The target is a bacterial glycine cleavage system H protein: MSELRFTEDHEWLRTEADGSVTVGITAFAQNALGDVVYVQLPELQRYEQGAEASTVESVKAASGVYMPLTGEVVAVNQQLEGNPELVNEDPLGEGWFFRFIPADADAVAALLDQDAYDRLIKANADA

The starting binder, and first lead, is an 84-residue minibinder: SAEAEFRRYRAEALAAGHRVAVRPARKNGQRYLVLLIKYYFYRRVDGEPALFIGYTLVFLNLDLPEIFVRSRARILNRSAWSRR

In silico complex, binder last:
């Protein structure tokens, strides 16, 4: 389970060896936001799919980060408290937001794969 | 002035006991200072106390002396204080 999955809200998901899932925002999303100045990280609790688990603030705009699947947040990237620019500099790495345990482990495989996500962002750019 | 207003936001937040931080930012080649004010408060929702988290971002454009503000609050837990 090393393949990234994606949502239509520009979140990426990486399944870890222990079955937990790490979540962040894509390179496309951070580019659209510009310089990130604050991240409101989620609480360590259960969220339903689609709930606004986190908020990202930039000089340009604010955007939600939505719970991609129902599950329990078990860790947050506390580095984003003092270094929100990591979201811009390394969105797929050190810029991760939170990690959660999905209520249904099989649900991750139904999300967009890289090719589907690439088609999504290309279609939006051509519109 | 925009700088005086920015400093007043910071002074008022500190006097209120809120957490504050200041950081630089850039957009379209312009330089900003960003004041983050973070605070917690209780408000009744359906007759029950609920804990909220709020923040205010104050943006000072250093190149076009202008200020603008964004604020947001969300509910954390209706019974957060009962966990003590």
């Amino acid at each position: 389970m090393s393949e990234l999955r994606f949502t239509e809200d520009h979140e990426w998901l990486r399944t870890e060896a222990d079955g937990s899932v790490t979540v962040g925002i894509t390179a496309f999303a951070q580019n659209a936001l510009g310089d990130v100045v604050y991240v409101q990280l989620p609480e360590l609790q259960r969220y339903e799919q689609g709930a606004e688990a986190s908020t990202v603030e930039s000089v340009k705009a604010a955007s939600g980060v939505y719970m991609p699947l129902t599950g329990e947040v078990v860790a947050v990237n506390q580095q984003l408290e003092g270094n929100p620019e990591l979201v811009n500099e390394d969105p797929l790495g050190e810029g991760w937001f939170f990690r959660f345990i999905p209520a249904d482990a099989d649900a991750v495989a139904a999300l967009l794969d890289q090719d589907a996500y690439d088609r999504l962002i290309k279609a939006n750019a051509d519109a | 002035s925009a700088e005086a207003e920015f400093r007043r936001y910071r002074a008022e937040a500190l006097a209120a006991g809120h957490r504050v931080a200041v950081r630089p930012a850039r957009k379209n080649g312009q330089r900003y200072l960003v004041l983050l004010i973070k605070y917690y408060f209780y408000r009744r929702v359906d007759g029950e106390p609920a804990l909220f988290i709020g923040y205010t971002l104050v943006f000072l454009n250093l190149d076009l002396p202008e200020i603008f503000v964004r604020s947001r609050a969300r509910i954390l837990n209706r019974s957060a204080w009962s966990r003590r």

The binder lays four strands across a site of mixed character. The target offers nonpolar surface at Val37, Tyr38, Val59 and Pro84, negative charge at Glu43, Glu52, Glu57, Glu81 and Glu85, and positive charge at Lys60. All structures and changes in binding described here are computed, not measured. Each mutant is made from the current lead and compared with it, and every replaced residue belongs to the binder.

The first mutant has methionine in place of Arg23 and alanine in place of Phe68. Arg23 rests against target Val37 and Pro84 and forms a salt bridge with Glu85, while Phe68 grazes target Val59. This pair of replacements is predicted to strongly disfavor binding. The mutant cannot be placed reliably on the target, and the two effects cannot be separated.

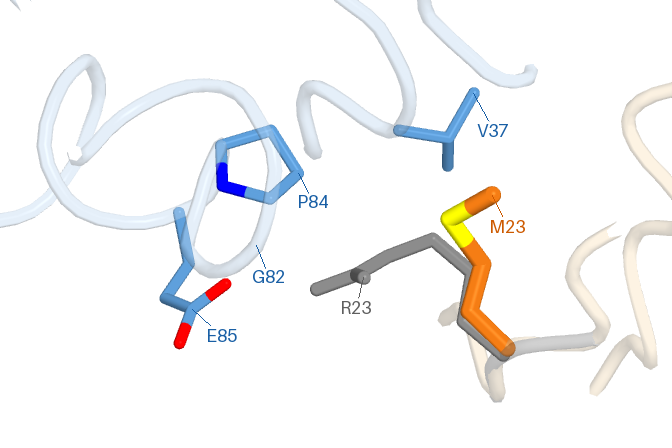
Methionine (orange) in place of Arg23 (gray), overlaid on the lead's pose, with target Val37, Pro84 and Glu85 (blue). In every panel, a dashed line is a polar contact in that particular model; the discussion ignores those that don't recur across predictions.

Serine in place of Arg23 alters the same contacts with Phe68 intact. Here the replacement sharply lowers predicted binding. No dependable bound structure emerges, but serine is probably too short for the nonpolar patch, and it has no charge to offer target Glu85.

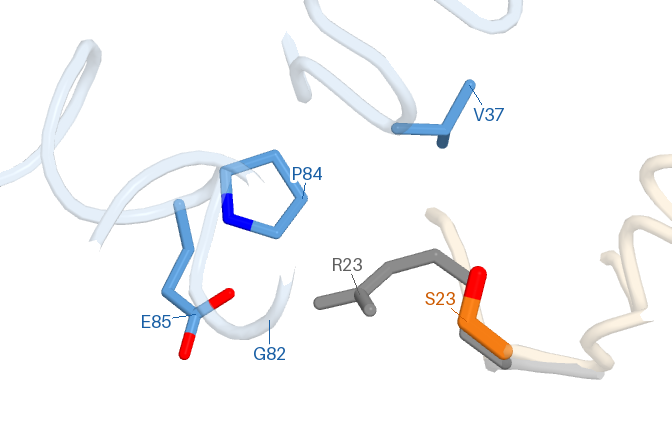
Serine in place of Arg23, overlaid near target Val37, Pro84 and Glu85.

Glutamate in place of Phe59 changes a ring that lies against target Ser58 and Val59. The expectation is that this weakens binding. The new contacts are uncertain, though a carboxylate would likely pay to shed its water beside a valine.

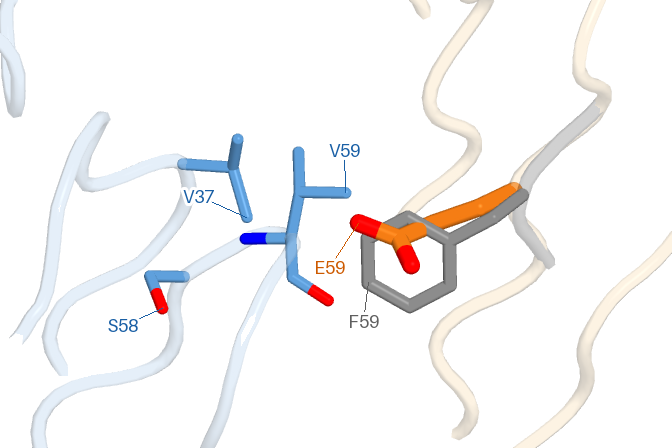
Glutamate in place of Phe59, overlaid near target Val37, Ser58 and Val59.

The next mutant puts threonine in place of Lys38, which brushes target Tyr38, Gln40 and Glu81, and glutamate in place of Arg74, which hydrogen-bonds to the target backbone at Glu52 and Ala53. In the model, the combination heavily disfavors binding. Its position on the target is unresolved. A shift toward negative charge may suit this acidic region poorly.

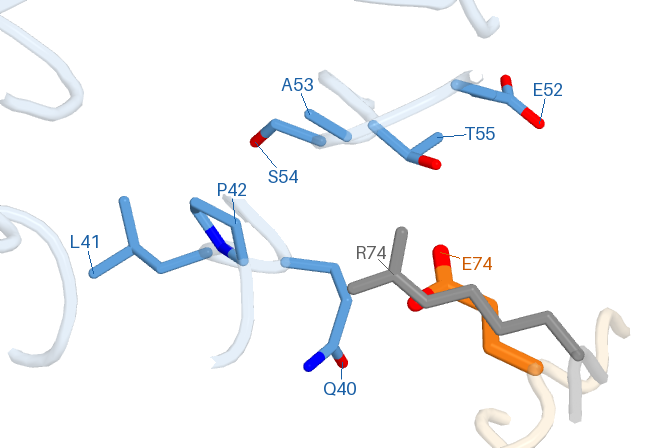
Glutamate in place of Arg74, overlaid near target Gln40, Glu52 and Ala53.

Alanine in place of Arg23, the partner of target Glu85, comes with arginine in place of Tyr55, which contacts target Tyr38 and hydrogen-bonds to Glu57. Here the pair lowers computed binding. With no trustworthy structure, the loss could belong to either position or both.

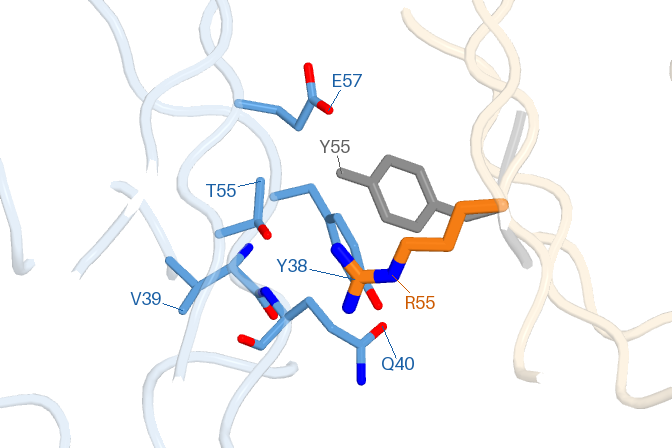
Arginine in place of Tyr55, overlaid near target Tyr38, Gln40 and Glu57.

Phenylalanine in place of Tyr55 keeps the ring beside target Tyr38 and omits the hydroxyl. The prediction is that this weakens binding. The mutant has no well-defined placement, but so small a change suggests that the hydrogen bond to target Glu57 matters.

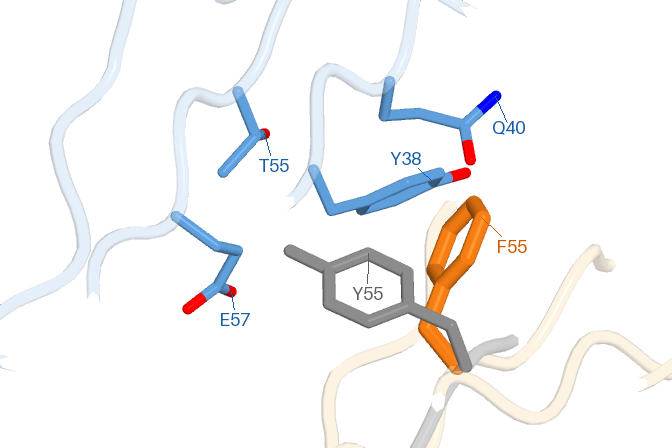
Phenylalanine in place of Tyr55, overlaid near target Tyr38 and Glu57.

Phenylalanine in place of Arg23 and leucine in place of Lys38 put nonpolar groups where positive charges face target Glu85 and Glu81. Together they are predicted to disfavor binding. The bound arrangement is unclear, but nonpolar bulk apparently cannot stand in for both charges.

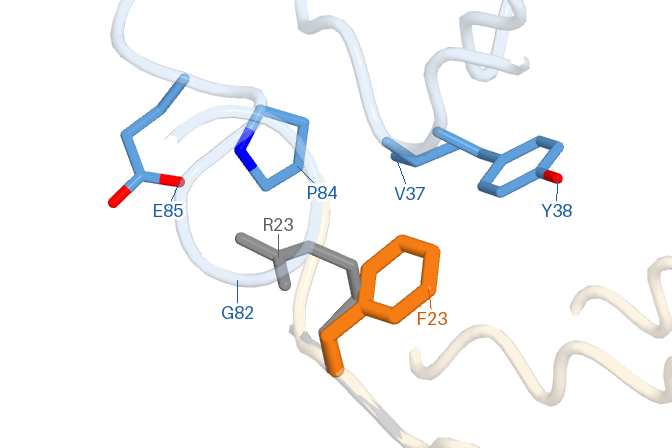
Phenylalanine in place of Arg23, overlaid near target Val37, Pro84 and Glu85.

Leucine in place of Val34 lengthens a side chain that meets target Val37. Here the replacement lowers predicted binding. No reliable contacts can be read. Leucine may crowd the fit, or support the strand less well than beta-branched valine.

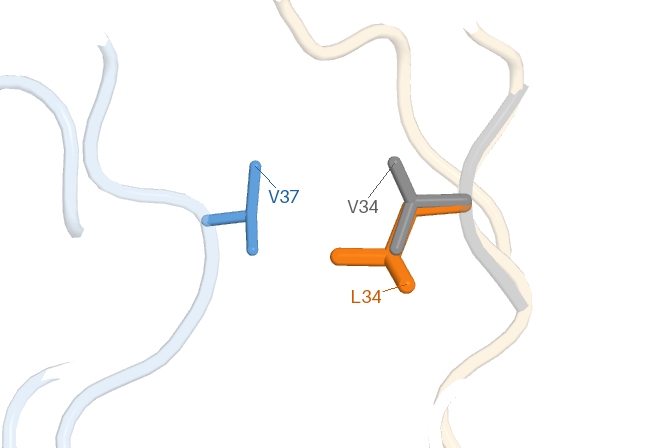
Leucine in place of Val34, overlaid near target Val37.

Another mutant has valine in place of both Phe59, which covers target Ser58 and Val59, and Arg74, which reaches the target backbone. The expectation is that this weakens binding. The complex is too uncertain to inspect, although valine supplies neither a broad ring nor side-chain hydrogen bonds, and either lack could matter.

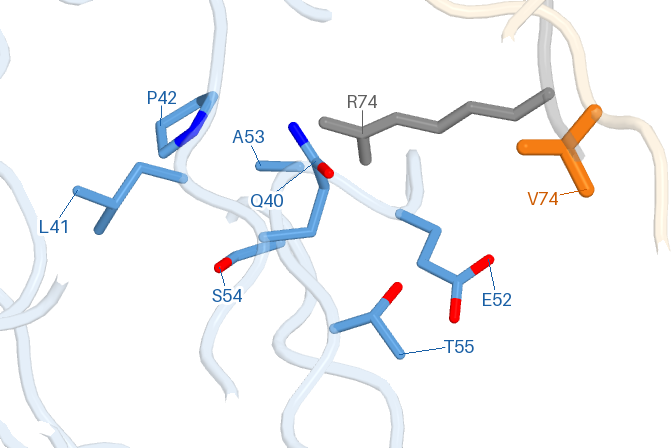
Valine in place of Arg74, overlaid near target Gln40, Glu52 and Ala53.

Aspartate in place of Asn28 adds negative charge to a loop position with no lasting target contact. This replacement is predicted to strongly favor binding, and the mutant becomes the current lead. Asp28 also has no regular partner, but elsewhere binder Lys38 gains a salt bridge to target Glu81. Local contacts do not explain the gain, which may be indirect.

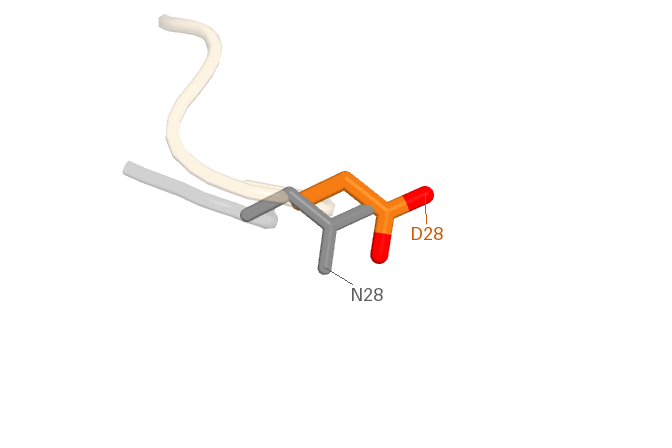
Aspartate in place of Asn28, with no target residue near enough to draw.

Glycine in place of Lys38 removes the side chain now paired with target Glu81. Here the replacement greatly lowers computed binding, and no clear docking remains. Loss of the salt bridge is a plausible cause, and flexible glycine may also loosen the second strand.

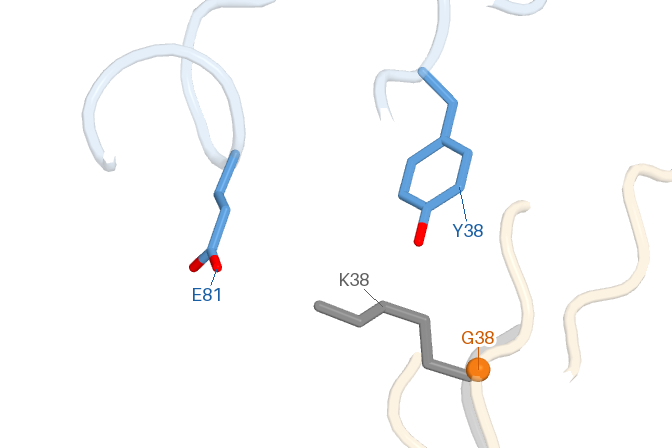
Glycine in place of Lys38, with target Tyr38 and Glu81.

Aspartate in place of Lys27 reverses a charge lying against target Val59 and Lys60. The prediction is that this strengthens binding, and it is carried forward with Asp28. Asp27 keeps the same neighbors, so the likely benefit is that repulsion between lysines gives way to attraction.

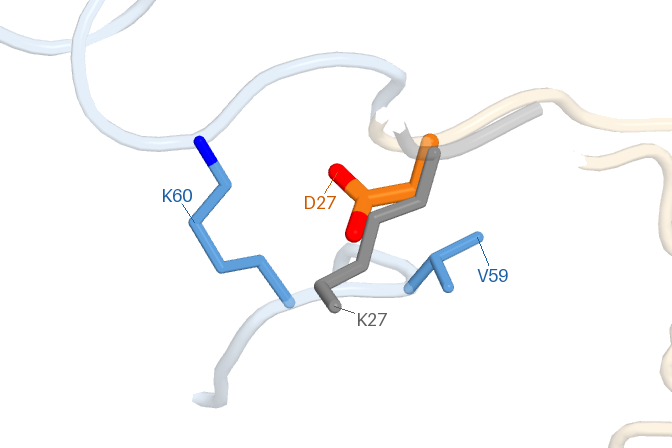
Aspartate in place of Lys27, with target Val59 and Lys60.

Valine in place of Ile53 trims a side chain that skims target Gln40 and Glu43. Its modelled influence on binding is about neutral, and it is not kept. Valine still brushes target Gln40, and the missing carbon presumably contributes little.

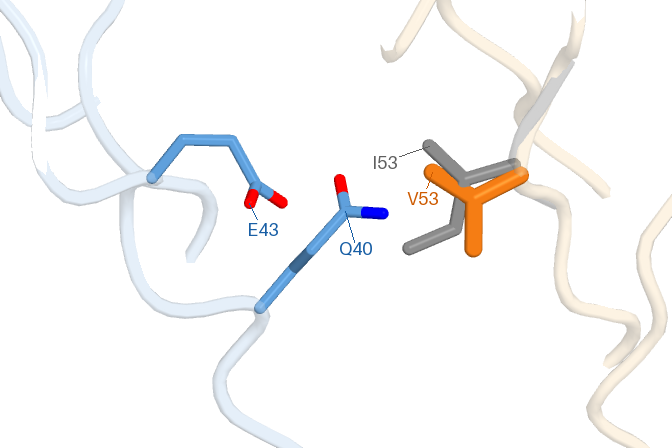
Valine in place of Ile53, with target Gln40 and Glu43.

Glutamate in place of the same Ile53 is combined with proline in place of Asn77, a loop residue in faint contact with target Gln45. Here the pair raises predicted binding, and both join the current lead. Pro77 settles against target Glu43 and Gln45, whereas Glu53 sits near the like charge of target Glu43. Elsewhere, binder Asp28 gains a salt bridge to target Lys60, and binder Leu57 meets target Tyr38. The added contacts may outweigh some repulsion, but neither replacement is tested alone.

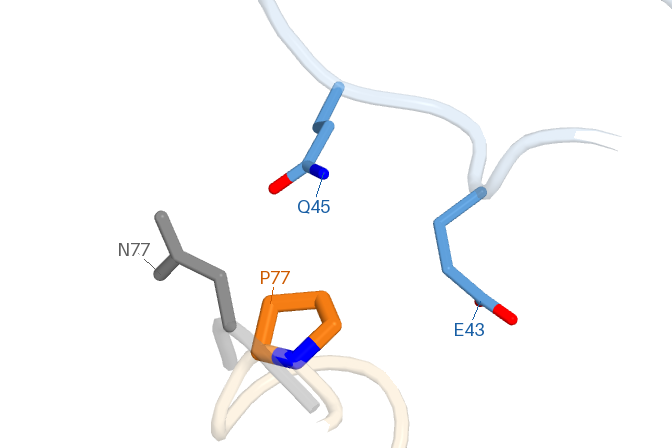
Proline in place of Asn77, with target Glu43 and Gln45.

Asparagine in place of Arg72 shortens a residue that pairs with target Glu52 and leans on Thr55. The expectation is that this leaves binding roughly unchanged, and the lead keeps arginine. Asn72 only grazes target Thr55. The lost salt bridge seems dispensable, perhaps because water competes for its charges.

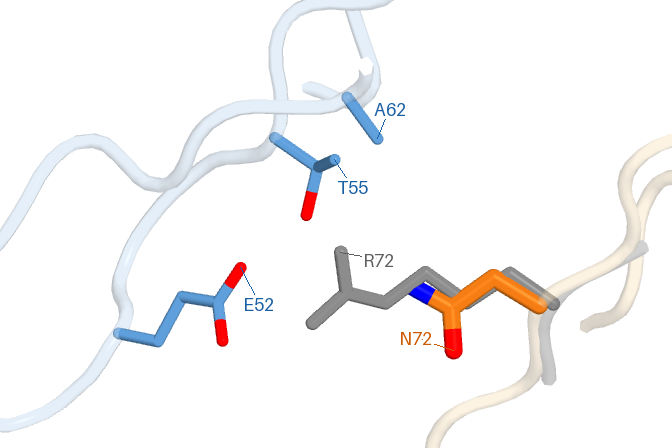
Asparagine in place of Arg72, with target Glu52 and Thr55.

Valine in place of Tyr32 accompanies asparagine in place of Arg70. Tyr32 touches target Val59, while Arg70 pairs with target Glu57 and hydrogen-bonds to the target backbone at Ser58, Val59 and Ala61. These replacements within the binding region are predicted to disfavor binding. Val32 falls out of regular contact, and Asn70 makes only a hydrogen bond to target Glu57. Shorter reach at either position could account for the result.

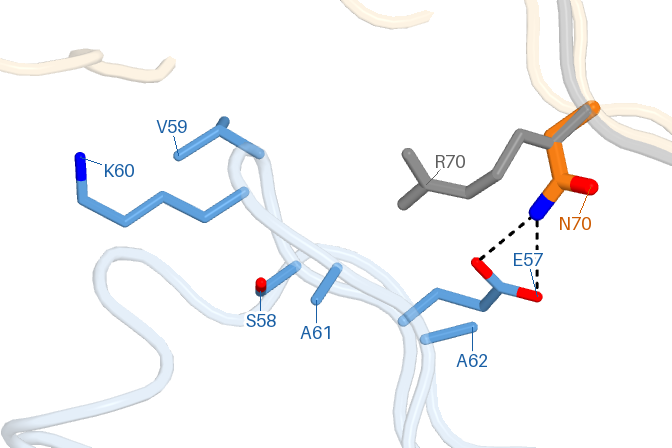
Asparagine in place of Arg70, with target Glu57, Ser58, Val59 and Ala61.

The next mutant has leucine in place of Arg74 and tyrosine in place of Pro77. In the current lead, Arg74 lies along target Gln40, hydrogen-bonds to the Leu41 backbone and pairs with Glu43, while Pro77 meets target Glu43 and Gln45. Here the replacements sharply lower predicted binding. Leu74 retains only target Gln40, and Tyr77 finds no steady partner. Binder Glu53 gains a backbone hydrogen bond with target Gln40, but binder Asp28 loses its salt bridge. The lost contacts around target Glu43 probably matter, though each replacement's share is unknown.

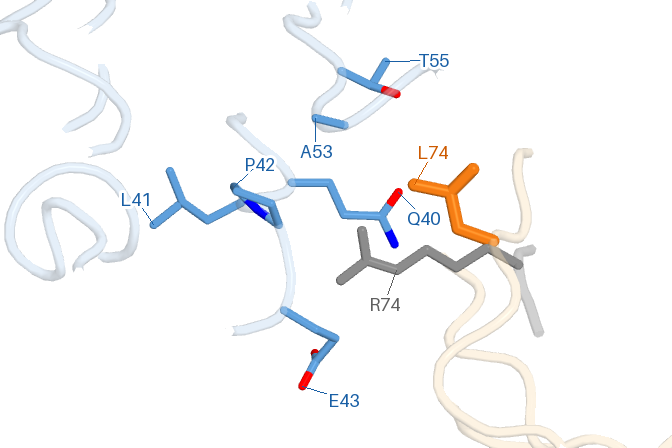
Leucine in place of Arg74, with target Gln40, Leu41 and Glu43.

Methionine in place of Arg83 alters a helix residue that also forms a salt bridge with target Glu43. The prediction is that binding stays about the same, and the lead stands. Met83 makes no persistent contact, suggesting that this pairing near the chain's end adds little.

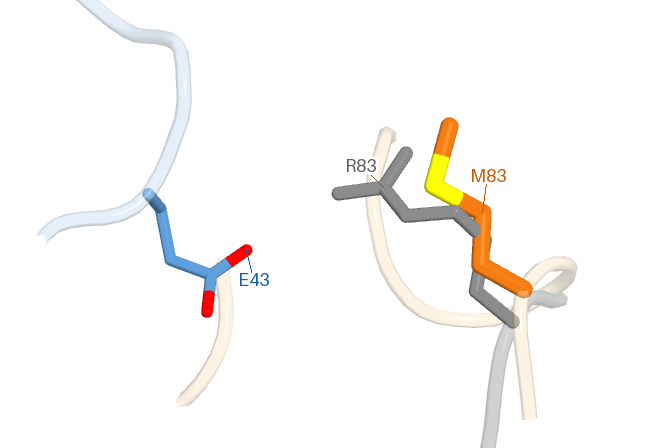
Methionine in place of Arg83, with target Glu43.

Asparagine in place of Tyr55 changes a residue that now touches target Tyr38, Gln40 and Glu57, hydrogen-bonding to the last. In the model, this disfavors binding. Asn55 reaches only target Tyr38. Binder Glu53 gains a hydrogen bond to target Gln40, but binder Asp28, Lys38 and Phe59 lose contacts with target Lys60, Tyr38 and Val37, respectively. Since phenylalanine also falls short, the position seems to need a hydroxyl held out on a ring.

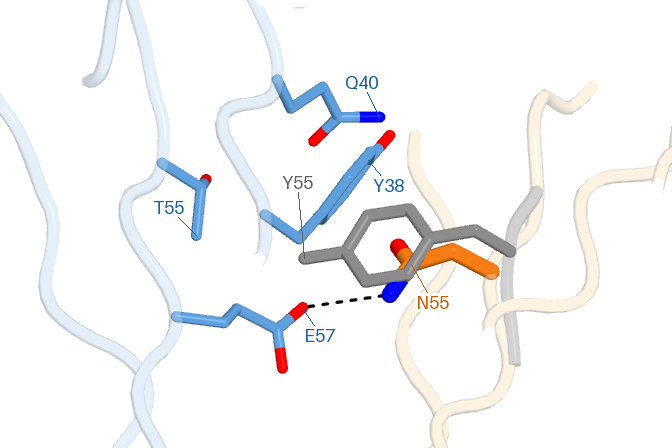
Asparagine in place of Tyr55, with target Tyr38, Gln40 and Glu57.

The best design of the series carries Asp27, Asp28, Glu53 and Pro77. Its interface is modelled with confidence, and its predicted binding is far better than that of the start.

Its sequence is: SAEAEFRRYRAEALAAGHRVAVRPARDDGQRYLVLLIKYYFYRRVDGEPALFEGYTLVFLNLDLPEIFVRSRARILPRSAWSRR

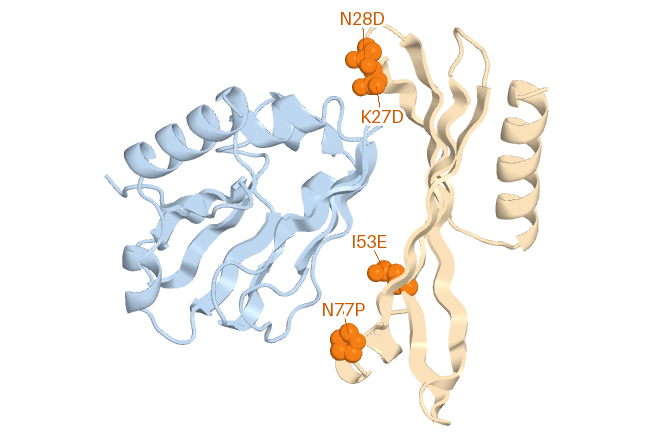
The final complex, with the target pale blue, the binder pale orange and side chains that differ from the start as orange spheres.

For this target, the predictions favor a nonpolar strand face bordered by matched charges. Binder Tyr32, Val34, Leu36, Leu57 and Phe59 cover target Val37, Tyr38 and Val59, and binder Tyr55 adds a hydrogen bond to target Glu57. Long positive side chains are favored at binder positions 23 and 38, facing target Glu85 and Glu81, and aspartates at 27 and 28, facing target Lys60. Binder Arg70 and Arg74, which reach both target carboxylates and backbone, appear worth keeping along with Pro77, although that evidence comes from paired replacements. Binder positions 53, 72 and 83 are more tolerant. The predictions argue against negative charge at binder position 59, leucine at 34, glycine at 38, and giving up either Arg23 or the hydroxyl of Tyr55.